# Mutations in a minibinder against LptB

The target is the lipopolysaccharide export system ATP-binding protein LptB, from Bacillota.

Target sequence: MIELVNINKSYGDRVILKDFNLDIGKGEIIGLLAPNAEGKSTLLKILGGHITFDSGEYFFNGEDFYYKHKELIGYMNDTPIIPKGWKAIDGIEYYKEYFKTFNYDKCIDMLKYFKIDLNRKIKTFSKGENEKYHLALALSIDGSLYIMDEPLAAIDLIAREEIIKMIIDNFSLESTIIISSHLVSDIEKMLDRVILLKDGKIICNKLVEDLRVEGKSVVDLYKEVYGNV

Starting binder sequence: SKLHRLLHIANEFIQFLDEKGYDFDDLTDVVLNSNDGTFFEALKDNFPDDRVEDFIQEFLDEGFSEKDVYSLFKRLVDEWQ

Modelled complex:
Amino acid sequence: MIELVNINKSYGDRVILKDFNLDIGKGEIIGLLAPNAEGKSTLLKILGGHITFDSGEYFFNGEDFYYKHKELIGYMNDTPIIPKGWKAIDGIEYYKEYFKTFNYDKCIDMLKYFKIDLNRKIKTFSKGENEKYHLALALSIDGSLYIMDEPLAAIDLIAREEIIKMIIDNFSLESTIIISSHLVSDIEKMLDRVILLKDGKIICNKLVEDLRVEGKSVVDLYKEVYGNV
Amino acid sequence: SKLHRLLHIANEFIQFLDEKGYDFDDLTDVVLNSNDGTFFEALKDNFPDDRVEDFIQEFLDEGFSEKDVYSLFKRLVDEWQ
Repeated sequence: MIELVNINKSYGDRVILKDFNLDIGKGEIIGLLAPNAEGKSTLLKILGGHITFDSGEYFFNGEDFYYKHKELIGYMNDTPIIPKGWKAIDGIEYYKEYFKTFNYDKCIDMLKYFKIDLNRKIKTFSKGENEKYHLALALSIDGSLYIMDEPLAAIDLIAREEIIKMIIDNFSLESTIIISSHLVSDIEKMLDRVILLKDGKIICNKLVEDLRVEGKSVVDLYKEVYGNV
Repeated sequence: SKLHRLLHIANEFIQFLDEKGYDFDDLTDVVLNSNDGTFFEALKDNFPDDRVEDFIQEFLDEGFSEKDVYSLFKRLVDEWQ
């Protein structure tokens, strides 16, 4: 269980989160949806323990959040940094040493599925290959929270479909996945819950099934809130 | 490995800077405006926090010279671009 209570975060006079409250249970794939510049990345970094907040409380599994909770969080595309001149296998060995919760064999199997040659240097990876590599690293952390910031951005349709399948195939009812995206139609089918962020606040938090009962898609809801902006 | 240990400490330092509100561009500026003989001093001057000295001491305690540490950070910065 992840709980944010009255979280505030600003950069100078720019308010990013204002009296922000969020309660996340286990066993859901959650879409954090908003246009760019609405604070999605800041919220995800707070949840991942990568940045501090100005005031409020963050509870992780009923405890005040502290640095060891990061061992239970798979965070895509942020830290630790792997030198791009390394071979992919060297980065996997580093994760094995750095994260005691890292499942090495699982990571190897996912990268084999993606057909990524582990003896290639990371600097030679296409953008799609790099996203698949970092997804595999993050999903191989044996944790309770997985955070993916724009995992489908700027990659081709086939790579998007492969990444979506890998996320679904690795989903566990004992964990929660949070995906930020502006590519609503691409991710809608895998979401259990949609959260819309605007002006530093949650303006919608709904089960996708409840939207279906109302006769709405996630795309319909997104357009109602943000229009054609 | 010794290289993995060096990278571990460097990643912990980078995470510490991120927690303090410094971004990677701040680190980049320090690296590009220093060298293998001035790097530790530049870190202390630009990131004034007692824990910076603790990180520097950890690098030294593990047997890494200022040159070793600078070389790693220079590589990370160059590849980040």

All structures and binding outcomes described here are computed predictions, not measurements.

## p.Glu19Tyr

Glu19, in binder helix 1, grazes the target's His50, Ile51 and Thr52. With tyrosine here, predicted affinity is essentially unchanged, and the parent sequence stays. The ring rests against Ile51 and Thr52, and binder Trp80 meets target Ile81, but this packing apparently adds little.

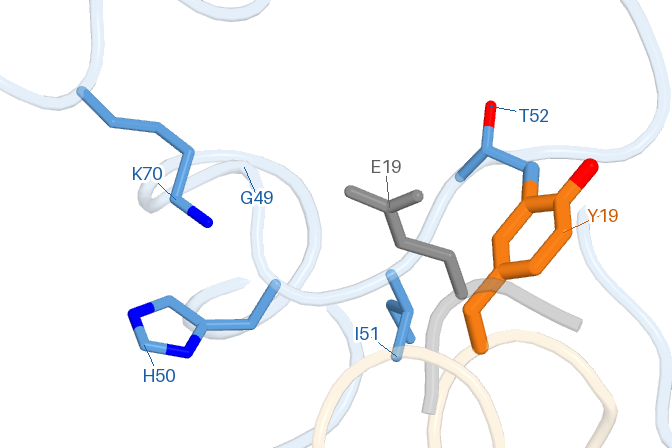
p.Glu19Tyr, with the old side chain gray, the new one orange, and target residues including His50, Ile51 and Thr52 blue. The close-ups each come from a single predicted structure, whose polar contacts are dashed; the discussion ignores those that don't recur across predictions.

## p.Leu76Tyr

Leu76, in binder helix 5, lies against target Pro83. The tyrosine variant scores below the parent sequence and is set aside. It cannot be placed reliably on the target; perhaps the ring is too bulky beside the proline.

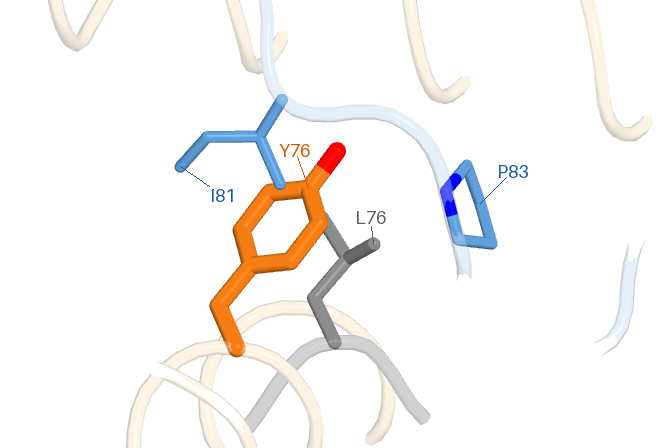
p.Leu76Tyr beside target Ile81 and Pro83.

## p.Leu76Phe

Phenylalanine next replaces the same leucine against target Pro83. Predicted affinity decreases, so Leu76 stays. The binding geometry is again uncertain, but since both aromatic residues lose ground, size or shape is a likelier cause than tyrosine's hydroxyl.

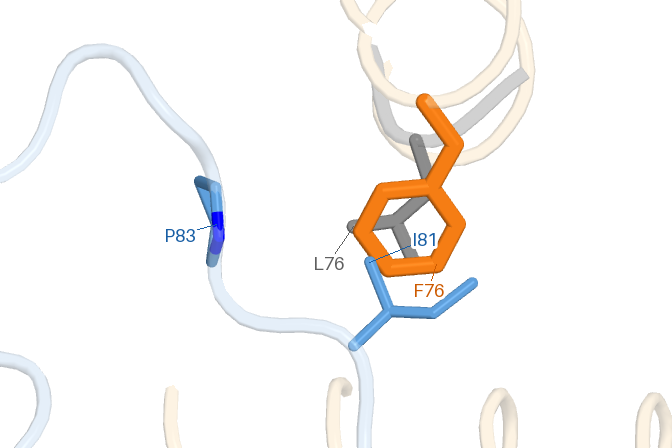
p.Leu76Phe beside target Ile81 and Pro83.

## p.Leu3Lys

Leu3, early in binder helix 1, touches target Trp86. Lysine is predicted to boost binding and enters the parent sequence. It keeps the Trp86 contact and adds a salt bridge to target Asp90, probably benefiting from a hydrocarbon stem that ends in a positive charge.

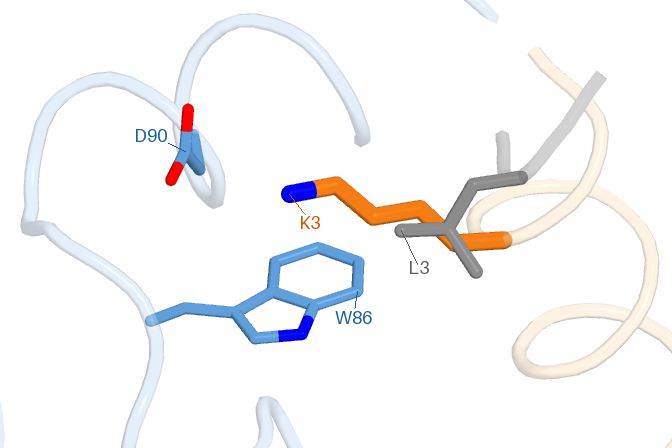
p.Leu3Lys with target Trp86 and Asp90.

## p.Arg5Ile and p.Glu79Phe

Binder Arg5, in helix 1, only brushes target Tyr98. Glu79, in helix 5, leans on target Lys84 and hydrogen-bonds to the backbone of Lys84 and Gly85. The double variant scores far below the parent sequence and is dropped. No dependable complex emerges. Phenylalanine's inability to make those side-chain bonds is a plausible cause, though the mutations are not tested separately.

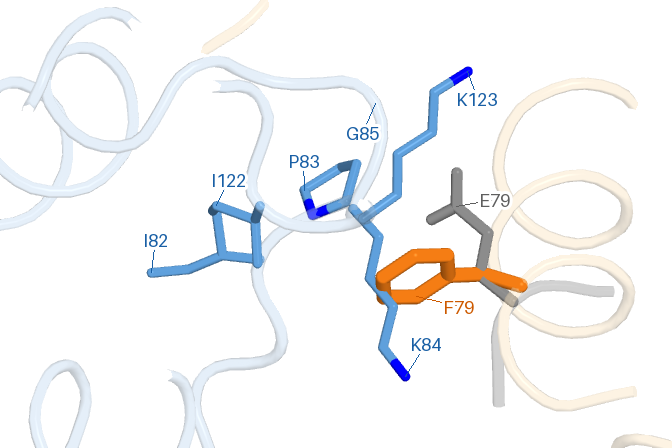
p.Glu79Phe, laid onto the parent's pose, near target Pro83, Lys84 and Gly85.

## p.Gln15Trp

Gln15, in binder helix 1, has only marginal contact with target His50, Lys70 and Thr79. The tryptophan variant scores about level with the parent sequence and is not kept. Its indole lies against target His50, Thr79 and Pro80; the contacts do not explain why this brings no gain.

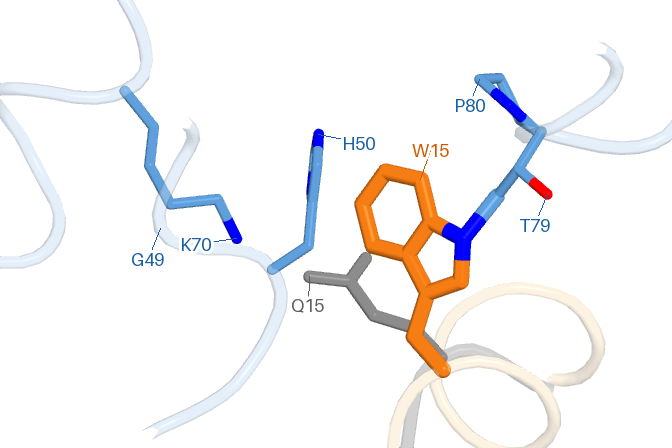
p.Gln15Trp among target His50, Thr79 and Pro80.

## p.Glu79Asp

This mutation shortens binder Glu79, which bonds to the target backbone at Lys84 and Gly85. Predicted affinity increases, and Asp79 is carried forward. It retains the packing and hydrogen bonding with Lys84 but gives up Gly85. A shorter, less flexible carboxylate side chain may cost less to hold in place.

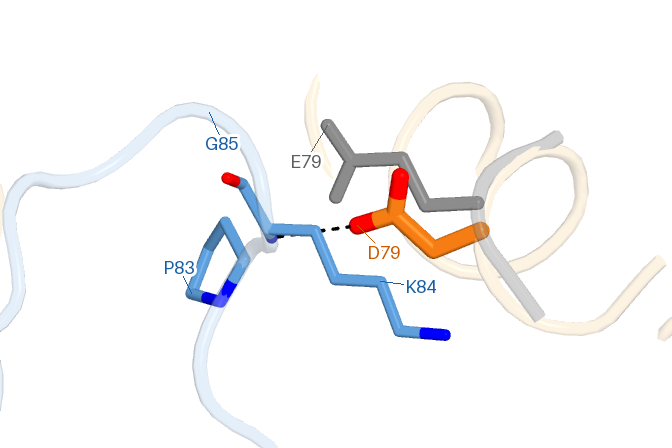
p.Glu79Asp at target Pro83, Lys84 and Gly85.

## p.His4Asn and p.Glu19Asp

In binder helix 1, His4 contacts target Trp86, Glu93 and Tyr94 and hydrogen-bonds to Glu97, while Glu19 now touches target Thr52. The variant scores above the parent sequence and replaces it.

Asn4 keeps the Glu97 bond and sits against target Tyr94 and Tyr98. Asp19 forms a salt bridge with target Lys9, contacts Ile51, and bonds to both backbone and side chain of Thr52. This polar network may outweigh the loss of binder Lys3's salt bridge, although neither mutation can be credited alone.

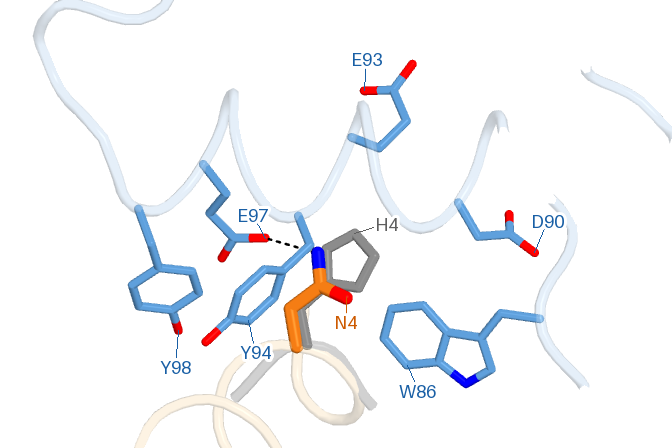
p.His4Asn with target Trp86, Tyr94, Glu97 and Tyr98.

## p.Asn11Asp and p.Lys20Ala

Asn11, midway along binder helix 1, touches target Pro80 and hydrogen-bonds to the backbone of Ile81. Binder Lys20 skims target Tyr11. Predicted affinity decreases sharply with these mutations, and neither is kept. Ala20 remains peripheral, while Asp11 touches Ile81 without the bond, and binder Phe24 loses its Ile81 contact. Aspartate lacks the amide's hydrogen-bond donor, a likely cause, although removing Lys20's charge could contribute.

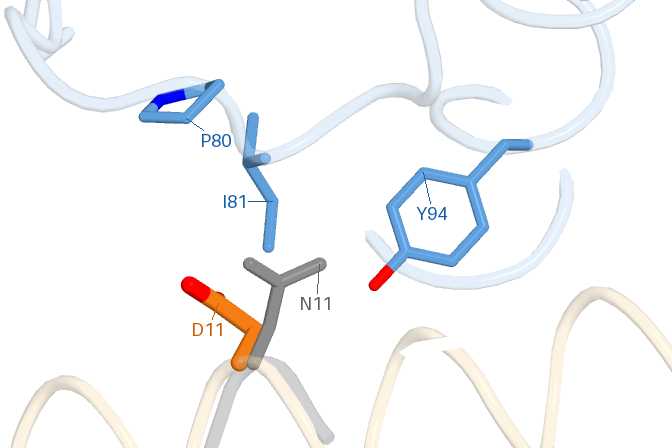
p.Asn11Asp near target Pro80, Ile81 and Tyr94.

## p.Asp79Tyr

Binder Asp79 rests on target Lys84 and bonds to its backbone. Tyrosine is predicted to diminish binding greatly and is discarded. The variant has no trustworthy placement, but the result, like that of the variant containing Phe79, suggests that this target loop prefers a carboxylate to an aromatic ring.

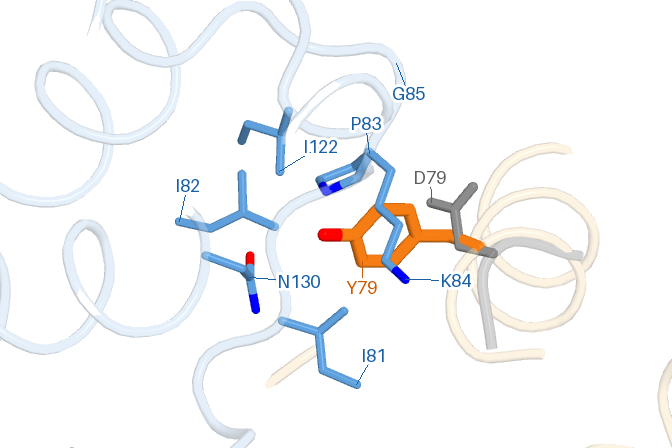
p.Asp79Tyr, laid onto the parent's pose, near target Pro83, Lys84 and Gly85.

## p.Asn11Arg

Arginine replaces binder Asn11, the partner of target Pro80 and Ile81. The variant scores below the parent sequence, which stands. Arg11 keeps the Ile81 backbone bond, reaches target Tyr94 and bonds to Tyr95, and binder Lys3 regains its salt bridge. The Pro80 contact disappears, however, and confining a long, charged side chain may cost more than the new contacts return.

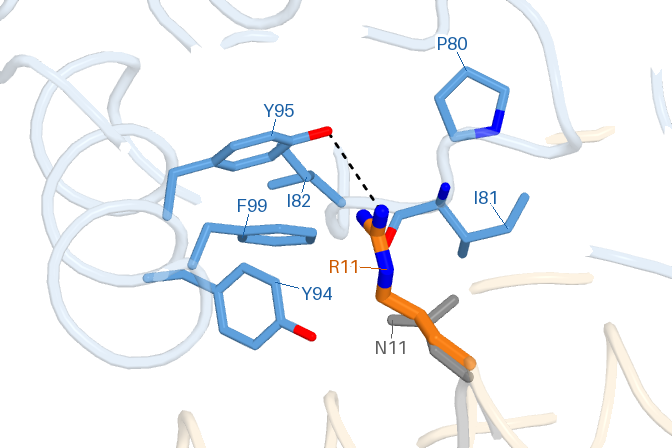
p.Asn11Arg among target Pro80, Ile81, Tyr94 and Tyr95.

## p.Lys3Leu and p.His8Ser

In binder helix 1, Lys3 touches target Trp86, while His8 lies against target Tyr94 and Tyr98 and hydrogen-bonds to Tyr94. Together the mutations score far below the parent sequence and are dropped. Leu3 still meets Trp86, and Ser8 bonds to Tyr94 but no longer packs against it. Binder Asn4 also loses Tyr98. Thinner packing on the tyrosines may compound the reversal of an earlier favorable mutation.

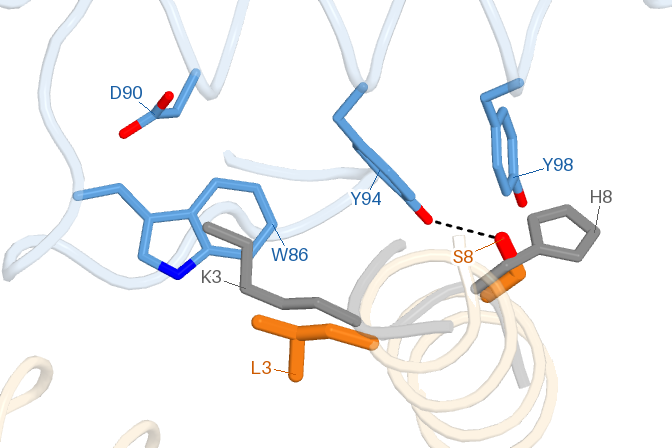
p.His8Ser and p.Lys3Leu with target Trp86, Asp90, Tyr94 and Tyr98.

## p.His8Lys

Binder His8, against target Tyr94 and Tyr98, now changes alone. Lysine is predicted to diminish binding, so histidine stays. Lys8 touches both tyrosines but lacks the Tyr94 hydrogen bond. A flat, polar ring probably suits this aromatic surface better than a flexible chain does.

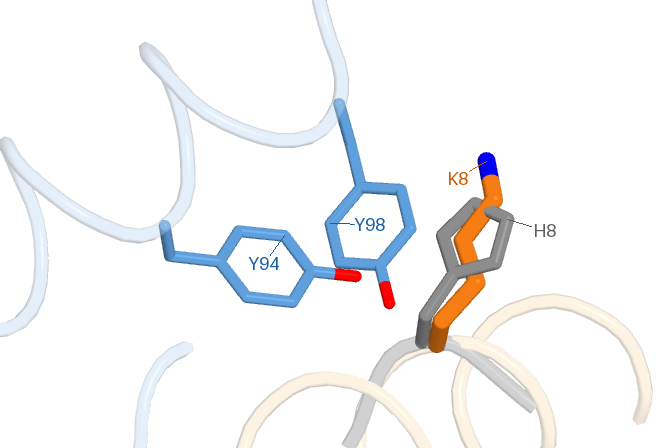
p.His8Lys against target Tyr94 and Tyr98.

## p.Arg5Lys and p.Gln15Leu

Binder Arg5 sits at the fringe of target Tyr98, and binder Gln15 now contacts target Thr79. Predicted affinity increases, and both mutations join the parent sequence. Lys5 remains marginal, whereas Leu15 meets target His50 as well as Thr79. Its compact nonpolar packing is the likelier explanation, though no variant isolates it.

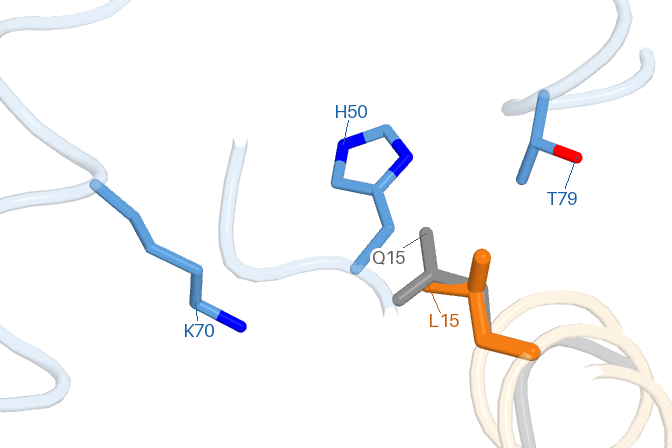
p.Gln15Leu with target His50, Lys70 and Thr79.

## p.Leu7Tyr

Leu7, in binder helix 1, nestles among target Pro83, Trp86 and Tyr94. With tyrosine, predicted affinity decreases steeply, and leucine is retained. Tyr7 keeps those neighbors and adds hydrogen bonds to the target backbone at Ile81 and Ile82, so the contacts alone do not explain the loss. The larger, more polar ring may strain a hydrophobic pocket.

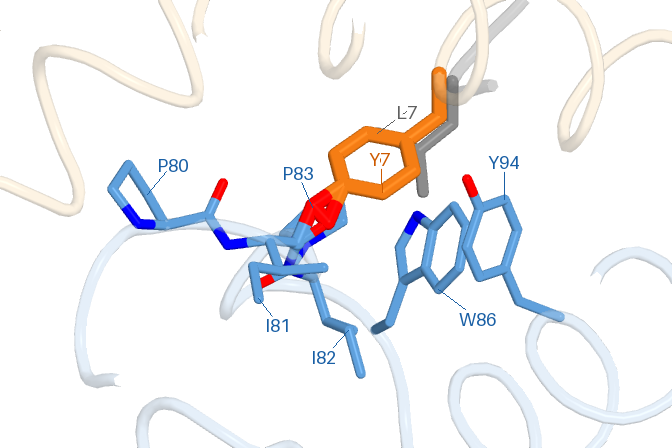
p.Leu7Tyr among target Ile81, Ile82, Pro83, Trp86 and Tyr94.

## p.Leu15Asn

Binder Leu15 spans target His50 and Thr79. The asparagine variant scores below the parent sequence and is set aside. Asn15 scarcely reaches either residue, suggesting that nonpolar packing helps here, although the earlier tryptophan indicates that bulk alone is not enough.

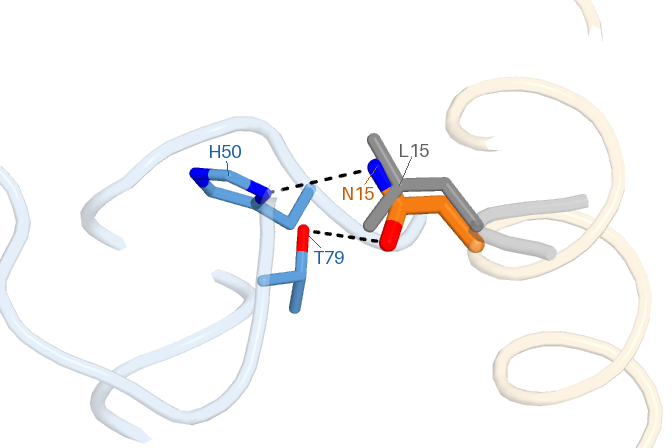
p.Leu15Asn beside target His50 and Thr79.

## p.Asn4Ile and p.Asn11Gln

Binder Asn4 touches target Tyr94 and Tyr98 and bonds to Glu97, while binder Asn11 engages target Pro80 and the Ile81 backbone. The pair of mutations is predicted to diminish binding severely and is not adopted. Ile4 packs more broadly and binder Lys3 again pairs with target Asp90, but Glu97 loses its bonds to binder position 4 and Ser1. Gln11 keeps the Ile81 bond but leaves Pro80. Either mutation could be responsible.

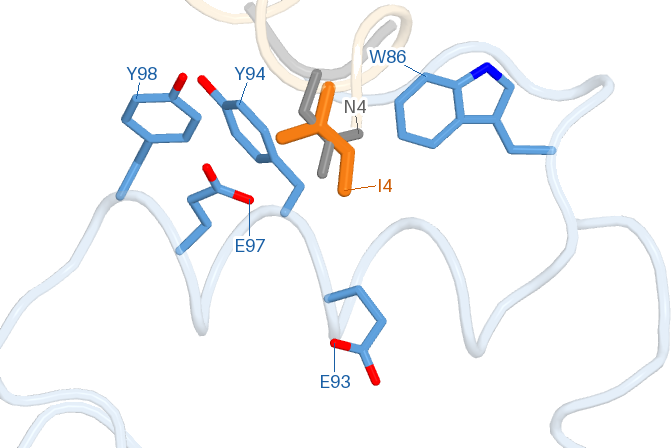
p.Asn4Ile with target Trp86, Glu93, Tyr94, Glu97 and Tyr98.

## p.Asn11Leu

Similarly sized leucine replaces binder Asn11 at target Pro80 and Ile81. The variant scores far below the parent sequence and is rejected. Its position on the target is unresolved, but leucine's side chain cannot hydrogen-bond to the Ile81 backbone, which probably matters.

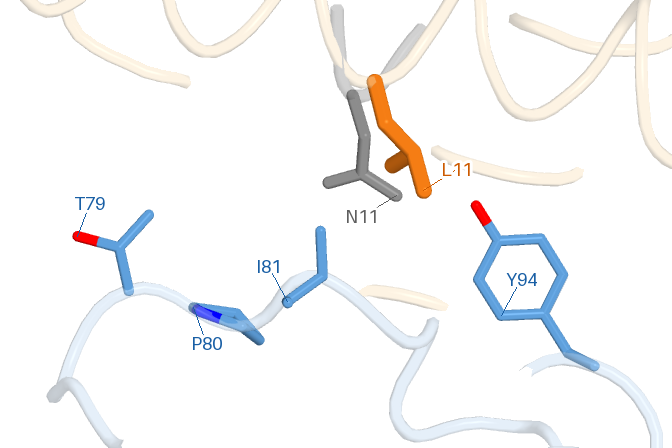
p.Asn11Leu near target Pro80, Ile81 and Tyr94.

## What LptB wants from a binder

The best design carries p.Leu3Lys, p.His4Asn, p.Arg5Lys, p.Gln15Leu, p.Glu19Asp and p.Glu79Asp. It scores far above the start, and its interface is predicted with confidence.

Final sequence: SKKNKLLHIANEFILFLDDKGYDFDDLTDVVLNSNDGTFFEALKDNFPDDRVEDFIQEFLDEGFSEKDVYSLFKRLVDDWQ

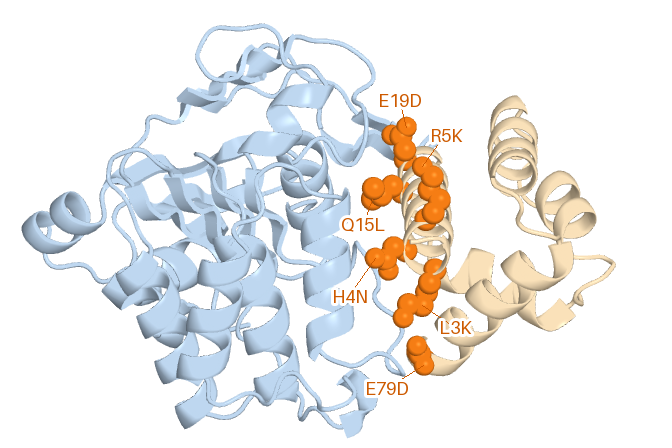
The final complex, with the target pale blue, the binder pale orange and side chains that differ from the start as orange spheres.

The predictions favor an interface carried mainly by binder helix 1. At its center, Leu7 fits among target Pro83, Trp86 and Tyr94, and His8 covers target Tyr94 and Tyr98. Asn11 supplies a short, neutral amide that touches target Pro80 while bonding to the Ile81 backbone; every variant that replaces it scores lower.

At one end of the helix, the predictions favor Lys3 on target Trp86 and Asn4 bonded to target Glu97. Toward the other, they favor nonpolar Leu15 against target His50 and Thr79, and acidic Asp19 at target Lys9 and Thr52, with binder Asp18 pairing with target Lys45. Asn4 and Asp19 are supported only as a pair. From helix 5, Leu76 on target Pro83 and a short carboxylate at position 79, facing the Lys84 backbone, are preferred.

The predictions disfavor aromatic replacements at binder positions 7, 76 and 79. Across these variants, added contacts alone are a poor guide to predicted affinity, and matching the size and polarity of each site appears to matter more.